# Nanobody interface with an archaeal HTH arsR-type domain

The target was an archaeal HTH arsR-type domain-containing protein: MAIIGSAKKELLEAIGREPSHGYELSERVGISKSSVYDHLGDLFESDLVKFKKRGRRKVYELTDKGEKLLEALE

The starting binder was a nanobody (VHH): QVQLVESGGGLVQAGGSLRLSCAASGRTSGVNLKGWFRQAPGKEREFVAAIKKITGSTYYADSVKGRFTISRDNAKNTVYLQMNSLKPEDTAVYYCAAIDLSAGGSPGDDLYDYWGQGTQVTVSS

Folding the sequences together gives this model.
């Protein structure tokens, strides 16, 4: 299991608390929108998050792997 | 803001090969997945293959496994579809598509944000 950075962990925790779109995550985690999308890209590549469309927006959710990772970090 | 342009289609005899290219331009740094779809006359568009940008993980429809290979050249922002052992049932317009996590989504079941205009592949018997 790779060591996960603080921002990515906060994003996983925020998404795990409730499915969220990127604008909400930027505000909730306190990092820039571009950083959120860079991190979401990495999390998506690692199969830790997935998304579905709600209207015109992508709503992010944890995958099973992402949920298990968060459980392991508690 | 991402444009996709397919090329490499054409007419080929059954058993032959073609290589399709999908070049991406614009703000491509946010593109996380590229894929190929196809649509034959009178049929619904169907998934063919996809590849993740960073890991290179690949996915194929059962109908093309073992015959088609998706690959990438990240320096050129280009994805390729090598189609071998072509059959008449592979005849279709082939579309490139991409997912961009920074882009707003569209309504519906389609996960892909950008689509090319397509390139015709015709396989004669």
């Amino acid at each position: 299991m790779a060591i996960i950075g603080s921002a990515k962990k906060e994003l996983l925790e925020a998404i795990g608390r409730e499915p969220s779109h990127g604008y909400e995550l930027s505000e909730r985690v306190g990092i820039s929108k571009s950083s959120v999308y860079d991190h979401l890209g990495d999390l998506f590549e690692s199969d830790l998050v997935k998304f579905k469309k709600r209207g015109r927006r992508k709503v992010y959710e944890l995958t099973d792997k992402g949920e298990k990772l968060l459980e392991a970090l508690e | 803001q991402v444009q996709l342009v397919e090329s490499g289609g054409g007419l080929v005899q059954a058993g032959g090969s073609l290589r399709l290219s999908c070049a991406a331009s614009g703000r491509t740094s946010g593109v996380n997945l590229k894929g190929w779809f196809r649509q034959a006359p009178g049929k619904e568009r169907e998934f063919v293959a996809a590849i993740k940008k960073i890991t290179g993980s690949t996915y194929y429809a059962d109908s093309v496994k073992g015959r088609f290979t998706i690959s990438r050249d990240n320096a050129k922002n280009t994805v390729y579809l090598q189609m071998n052992s072509l059959k008449p049932e592979d005849t279709a317009v082939y579309y490139c598509a991409a997912i961009d996590l920074s882009a707003g989504g569209s309504p519906g079941d389609d996960l892909y944000d950008y689509w090319g205009q397509g390139t015709q592949v015709t396989v004669s018997s």

The target site comprised a helical face running from Ser34 to Glu45, the nearby Asp47, and the strands and connecting loop from Phe51 to Tyr60. Numbering is sequential along each chain and follows no antibody scheme.

All structures and outcomes here were computed, and no affinity was measured. Each mutant was made from the best design so far, called the baseline, and compared with it.

## The binder's CDR2 and CDR3 loops

With valine in place of Ile54 in CDR2 and isoleucine in place of Leu111 in CDR3, predicted affinity fell. Both mutations kept the side chains aliphatic. Neither the starting binder nor the mutant could be placed reliably on the target, so contacts could not explain the result.

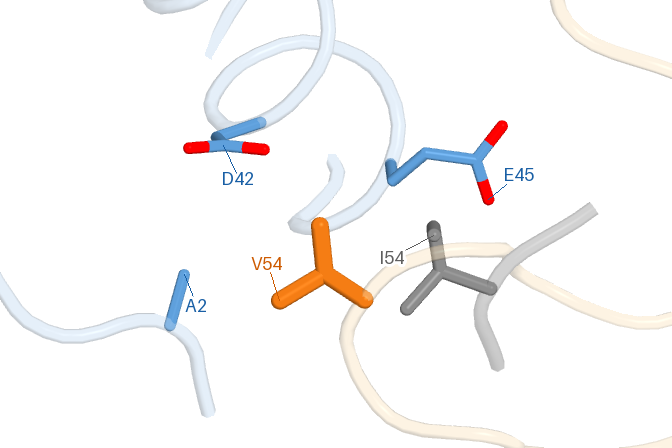
Valine in place of Ile54 near target Asp42 and Glu45, with the old side chain gray, the new one orange and target residues blue. Throughout, dashed lines are the polar contacts of just the one model drawn; a bond that most other predictions lack is treated as absent in the text.

The binder bearing tryptophan in place of Ile99 in CDR3 underperformed the baseline in the predictions. The side chain became much bulkier, but its position against the target remained uncertain.

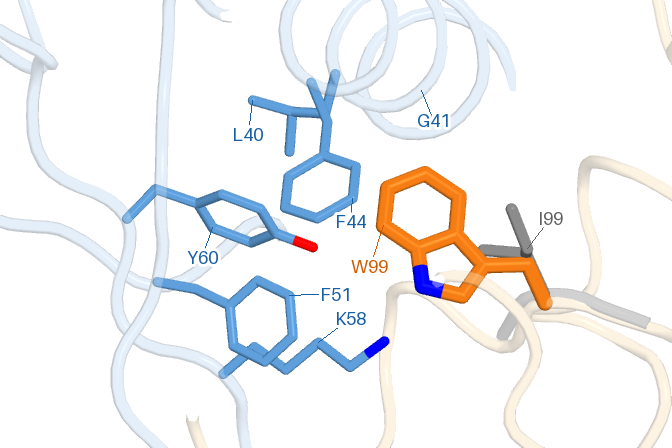
Tryptophan in place of Ile99 near target Phe44 and Phe51, with the old binder overlaid on the new pose.

Leucine in place of Gly105 and threonine in place of Pro107 yielded a binder expected to grip less firmly. Replacing glycine and proline could have altered the shape of CDR3, though there was no dependable complex in which to check this.

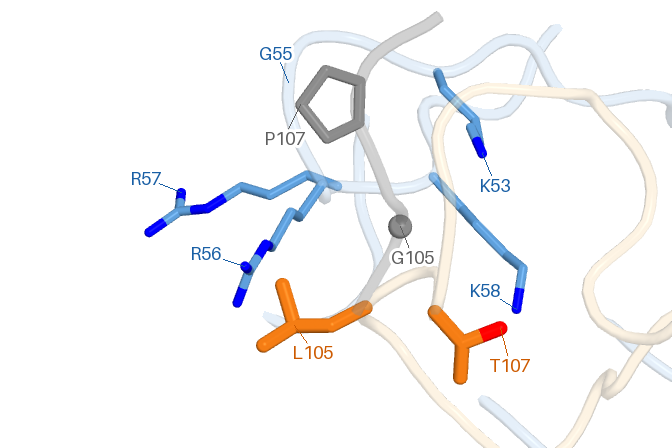
Leucine in place of Gly105 and threonine in place of Pro107, near target Lys53 and Arg56.

The mutant with proline in place of Gly108 was compared with the baseline, and its predicted binding was judged worse. Proline restricts a backbone that glycine leaves flexible, but the binding geometry was too uncertain to establish a cause.

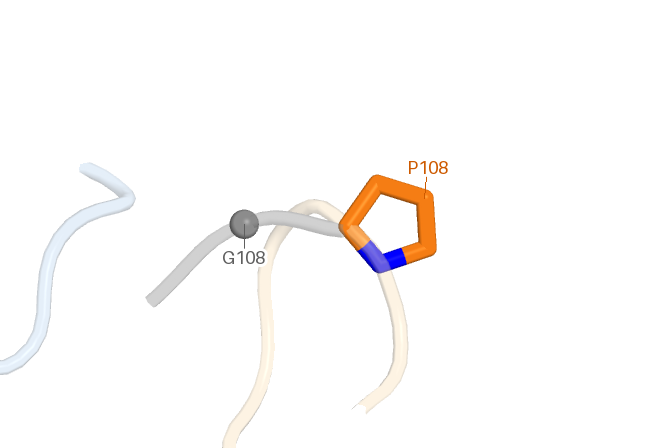
Proline in place of Gly108, with the old binder overlaid on the new pose and no target residue close enough to draw.

All told, the mutant with arginine in place of Asp100 and tyrosine in place of Leu101 was predicted to bind more weakly. Reversing a charge and adding a ring in CDR3 still gave no clear docking arrangement.

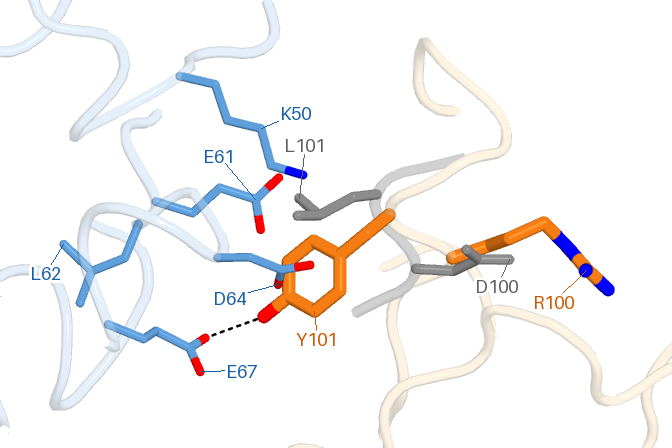
Arginine in place of Asp100 and tyrosine in place of Leu101 near target Lys50 and Glu61, with the old binder overlaid on the new pose.

With aspartate in place of Tyr112, computed affinity dropped. A ring late in CDR3 gave way to a short acid, again without trustworthy contacts to interpret. The starting binder remained the baseline.

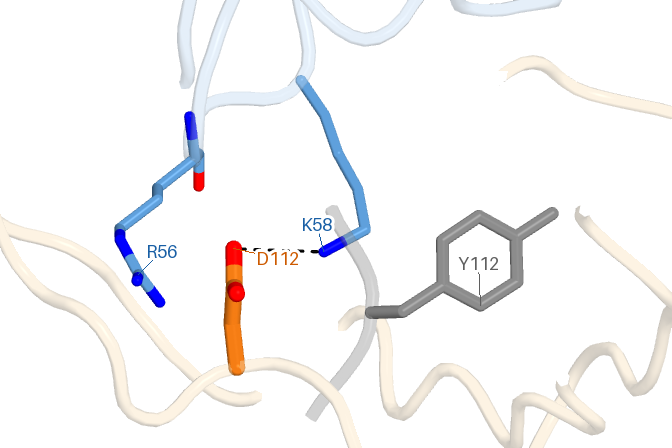
Aspartate in place of Tyr112 near target Arg56 and Lys58, with the old binder overlaid on the new pose.

## The helical face and neighbouring strands

The binder bearing arginine in place of Asn32 in CDR1 outperformed the baseline in the predictions and replaced it. The complex now had a well-defined arrangement. Arg32 formed salt bridges with target Asp42 and Glu45 and hydrogen-bonded to the backbone of Asp38 and Gly41. Its long, positively charged side chain probably anchored the binder on this acidic helix, where Gly41 left room for a close approach.

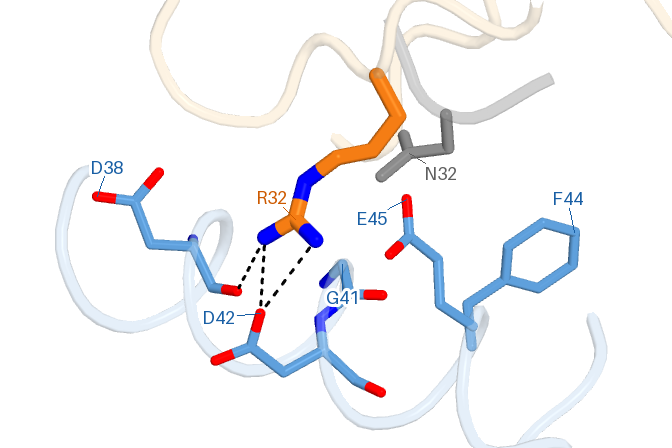
Arginine in place of Asn32, near target Asp38, Gly41, Asp42 and Glu45.

Tyrosine in place of Arg32 and isoleucine in place of Gly105 yielded a binder with a weaker predicted grip. Tyr32 lay against target Gly41, Phe44 and Glu45 but lacked arginine's salt bridges and hydrogen bonds. Ile105 rested on target Arg56, which glycine had only grazed. The lost charge was a plausible cause, although the mutations were not separated.

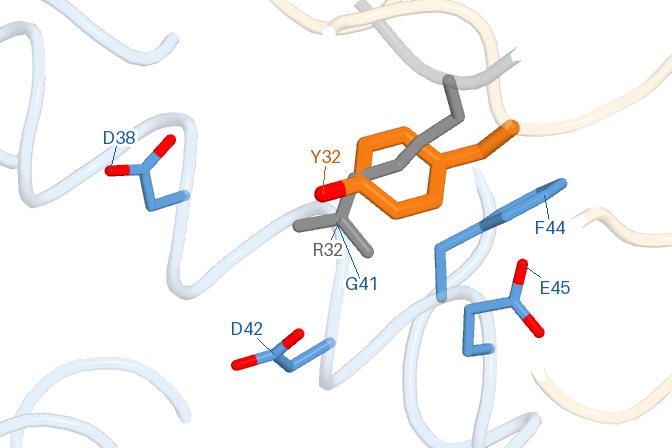
Tyrosine in place of Arg32, near target Gly41, Phe44 and Glu45.

The mutant with arginine in place of Ile54 and leucine in place of Ile99 was judged far better in predicted binding and became the baseline. Arg54 formed a salt bridge with target Asp42, where isoleucine had offered only a nonpolar surface. Leu99 kept the hydrophobic contact with target Phe44 and Phe51. Binder Lys52 gained a salt bridge to target Asp47 and binder Thr55 gained hydrogen bonds to Glu45, while binder Ser29 and Gly30 lost theirs to the helix. Better charge matching may have contributed, but neither mutation could be credited alone.

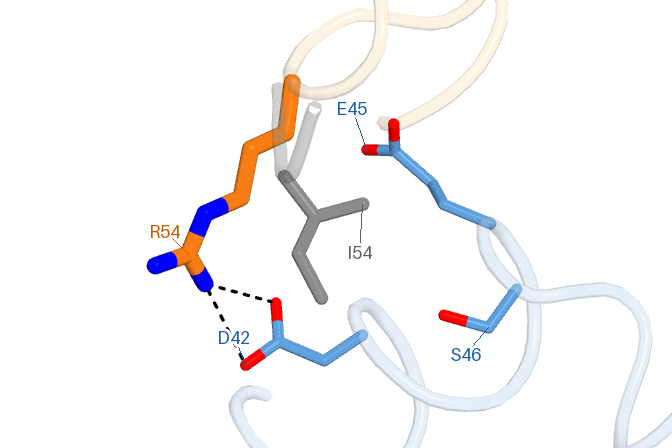
Arginine in place of Ile54, near target Asp42 and Glu45.

Overall, the mutant with glutamine in place of Ser106 in CDR3 was predicted to bind no differently and was not kept. Serine's hydrogen bonds to target Lys53 disappeared, as did the bond from binder Gly104 to target Lys58. New contact between binder Pro107 and target Arg56 may have compensated.

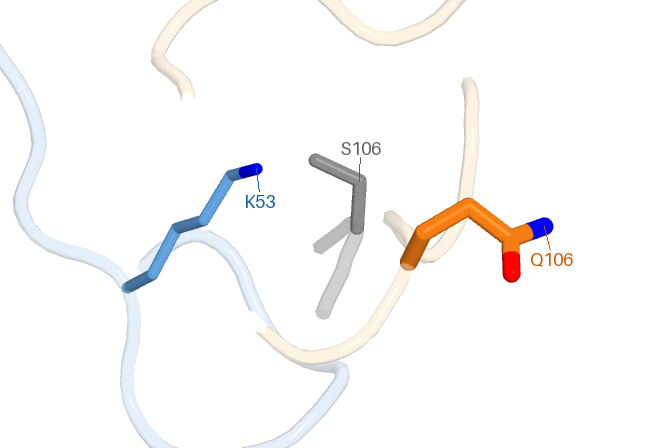
Glutamine in place of Ser106, near target Lys53.

With arginine in place of Lys52 and glutamine in place of Leu99, predicted affinity fell sharply, and the binder could no longer be placed reliably. Lys52 had engaged target Glu45 and Asp47, while Leu99 had covered target Phe44 and Phe51. A polar amide may have suited those rings poorly, or the broader arginine may have fitted badly despite keeping the charge.

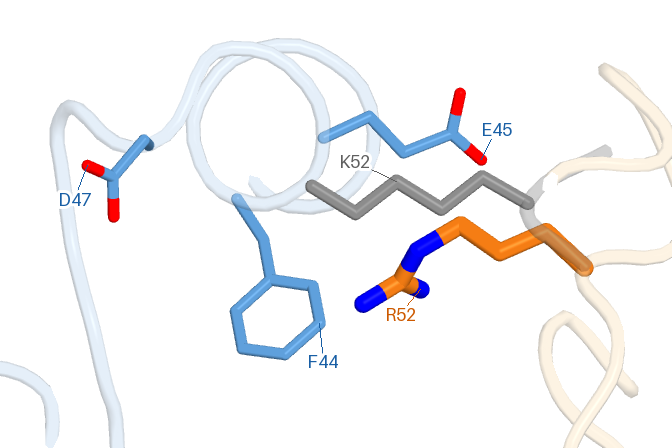
Arginine in place of Lys52, near target Phe44, Glu45 and Asp47.

## CDR3 and the loop around target Arg56

The binder bearing serine in place of Arg32 and asparagine in place of Gly105 underperformed the baseline by a wide predicted margin. Ser32 made only a hydrogen bond to target Glu45. Asn105 added packing against target Lys53, Arg56 and Arg57, plus hydrogen bonds to the backbone of Gly55 and Arg57. Losing arginine's hold on the helix probably outweighed these additions, though neither mutation was tested alone.

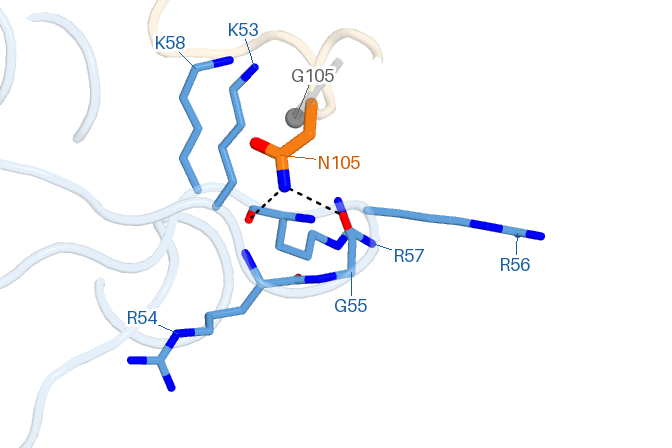
Asparagine in place of Gly105, near target Lys53, Gly55, Arg56 and Arg57.

Aspartate in place of Gly105 yielded a binder expected to grip about as firmly, and the baseline stood. Asp105 hydrogen-bonded to target His21 and lay against Arg56 and Arg57, but gave up glycine's backbone bond to Arg56. Binder Thr55 and Leu101 also lost hydrogen bonds, so gains and losses may have cancelled.

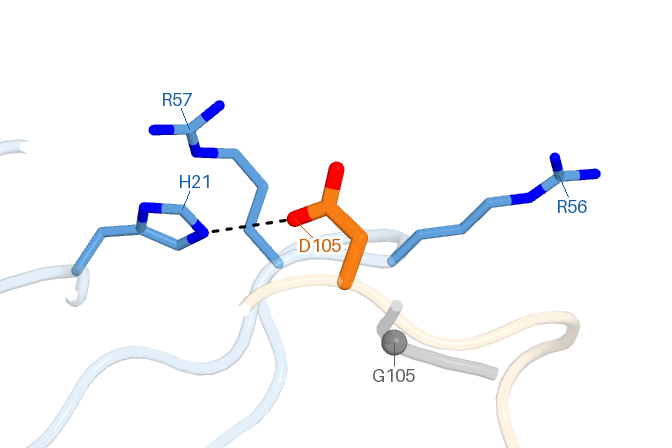
Aspartate in place of Gly105 near target His21, Arg56 and Arg57, with the old binder overlaid on the new pose.

The mutant with alanine in place of Gly105 was set against the baseline, and its computed binding was judged better. Ala105 preserved the backbone bond to target Arg56 and added packing against Lys53, Arg56 and Arg57. Its methyl group apparently filled space beside these long side chains without disturbing other contacts. It was carried forward.

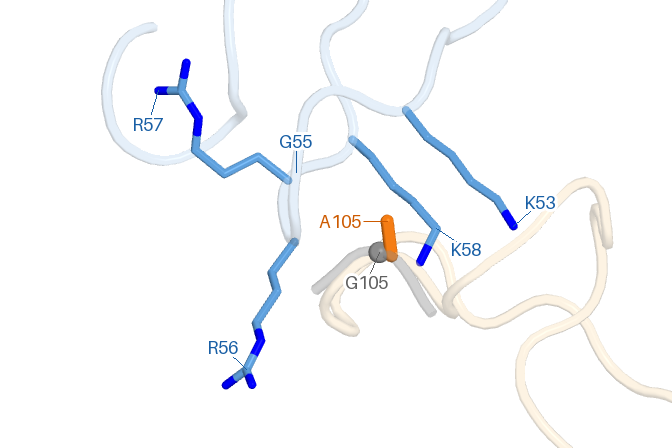
Alanine in place of Gly105, near target Lys53, Arg56 and Arg57.

## Target Glu45 and the aromatic surface

All told, the mutant with tryptophan in place of Gly30 and histidine in place of Arg54 was predicted to bind more strongly, and both mutations were kept. Gly30 in CDR1 had made no lasting contact, whereas Trp30 settled against target Ser34 and Tyr37 and hydrogen-bonded to Asp38. His54 lost the salt bridge to target Asp42 but packed against Glu45 and kept its backbone bond there. The large indole ring may have supplied the gain, although its effect was not isolated.

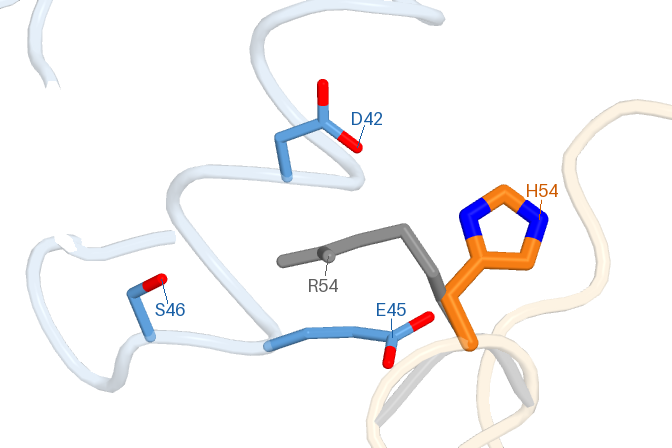
Histidine in place of Arg54, near target Asp42 and Glu45.

With glutamine in place of Lys52, predicted affinity stayed about where it was, and lysine was retained. Gln52 still packed against target Glu45 and bonded to its backbone. The salt bridge to Asp47 was lost, as was the packing of binder Leu101 on target Tyr60, suggesting that neither was essential here.

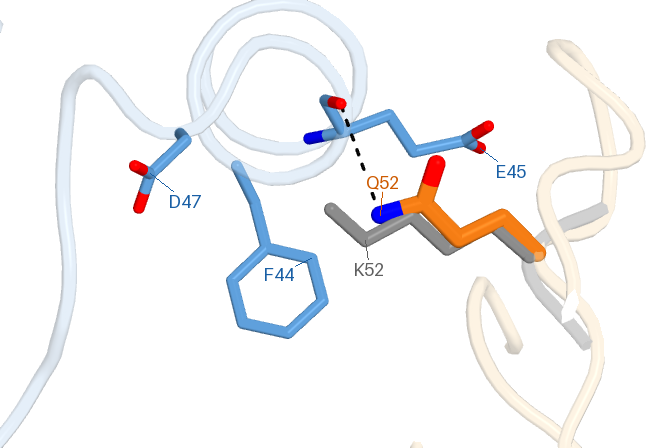
Glutamine in place of Lys52, near target Glu45 and Asp47.

The binder bearing phenylalanine in place of Leu99 underperformed the baseline in the modelling. The ring still met target Phe44 and Phe51 and also reached Lys58, but binder Gly104 lost its backbone bond to that lysine. The extra bulk may have shifted CDR3 unfavourably despite the added packing.

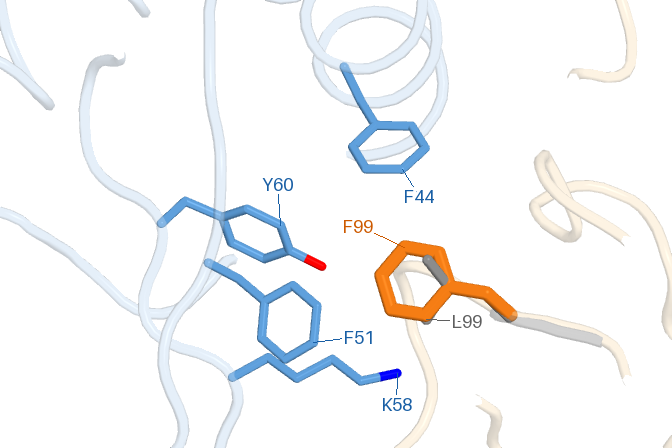
Phenylalanine in place of Leu99, near target Phe44, Phe51 and Lys58.

Asparagine in place of Thr55 in CDR2 yielded a binder predicted to hold about as firmly, and it was not adopted. Asn55 kept its backbone bond to target Glu45 and exchanged threonine's other contacts for a bond to the glutamate's backbone, apparently an even trade.

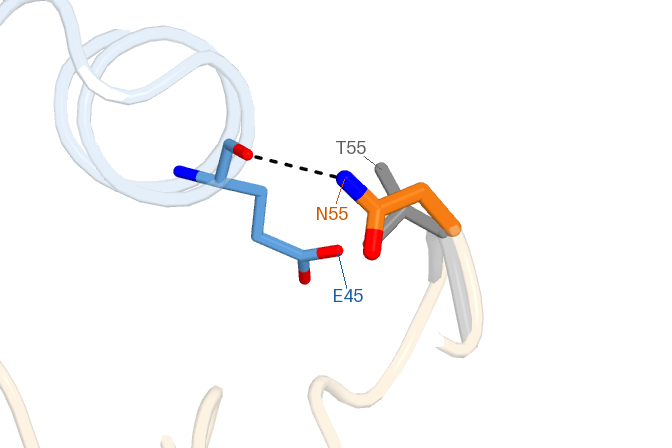
Asparagine in place of Thr55, near target Glu45.

## The whole interface

The best design overall was: QVQLVESGGGLVQAGGSLRLSCAASGRTSWVRLKGWFRQAPGKEREFVAAIKKHTGSTYYADSVKGRFTISRDNAKNTVYLQMNSLKPEDTAVYYCAALDLSAGASPGDDLYDYWGQGTQVTVSS

It carried Trp30, Arg32, His54, Leu99 and Ala105, had a confidently modelled interface, and was predicted to bind far better than the starting nanobody.

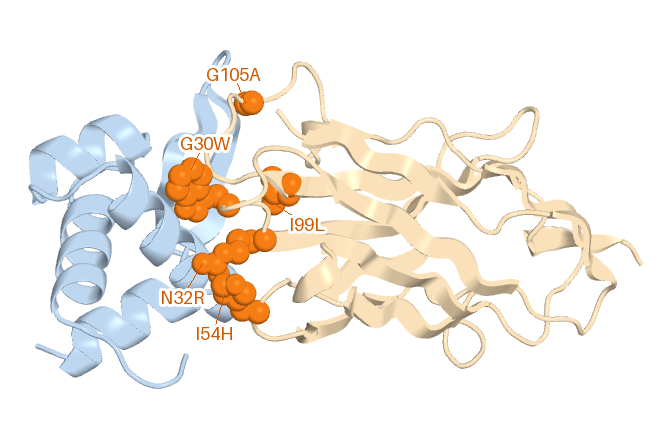
The final complex, with the target pale blue, the binder pale orange and side chains that differ from the start shown as orange spheres.

On the target's acidic helix, the predictions favoured arginine at binder position 32, reaching Asp42 and Glu45. Tryptophan at 30, beside target Tyr37, was favoured jointly with histidine at 54. Binder positions 52, 54 and 55 hydrogen-bonded to target Glu45 and accepted more than one polar side chain, with salt bridges there appearing optional.

In CDR3, the predictions favoured a medium-sized aliphatic residue such as leucine at 99, against target Phe44 and Phe51, a patch also covered by binder Leu101 and Leu111. Alanine was preferred at 105, where it added packing while CDR3 kept its backbone bonds to target Lys53, Arg56, Lys58 and Tyr60. The predictions argued against aromatic bulk at 99 and, from paired mutations only, against a polar residue there or the removal of Arg32.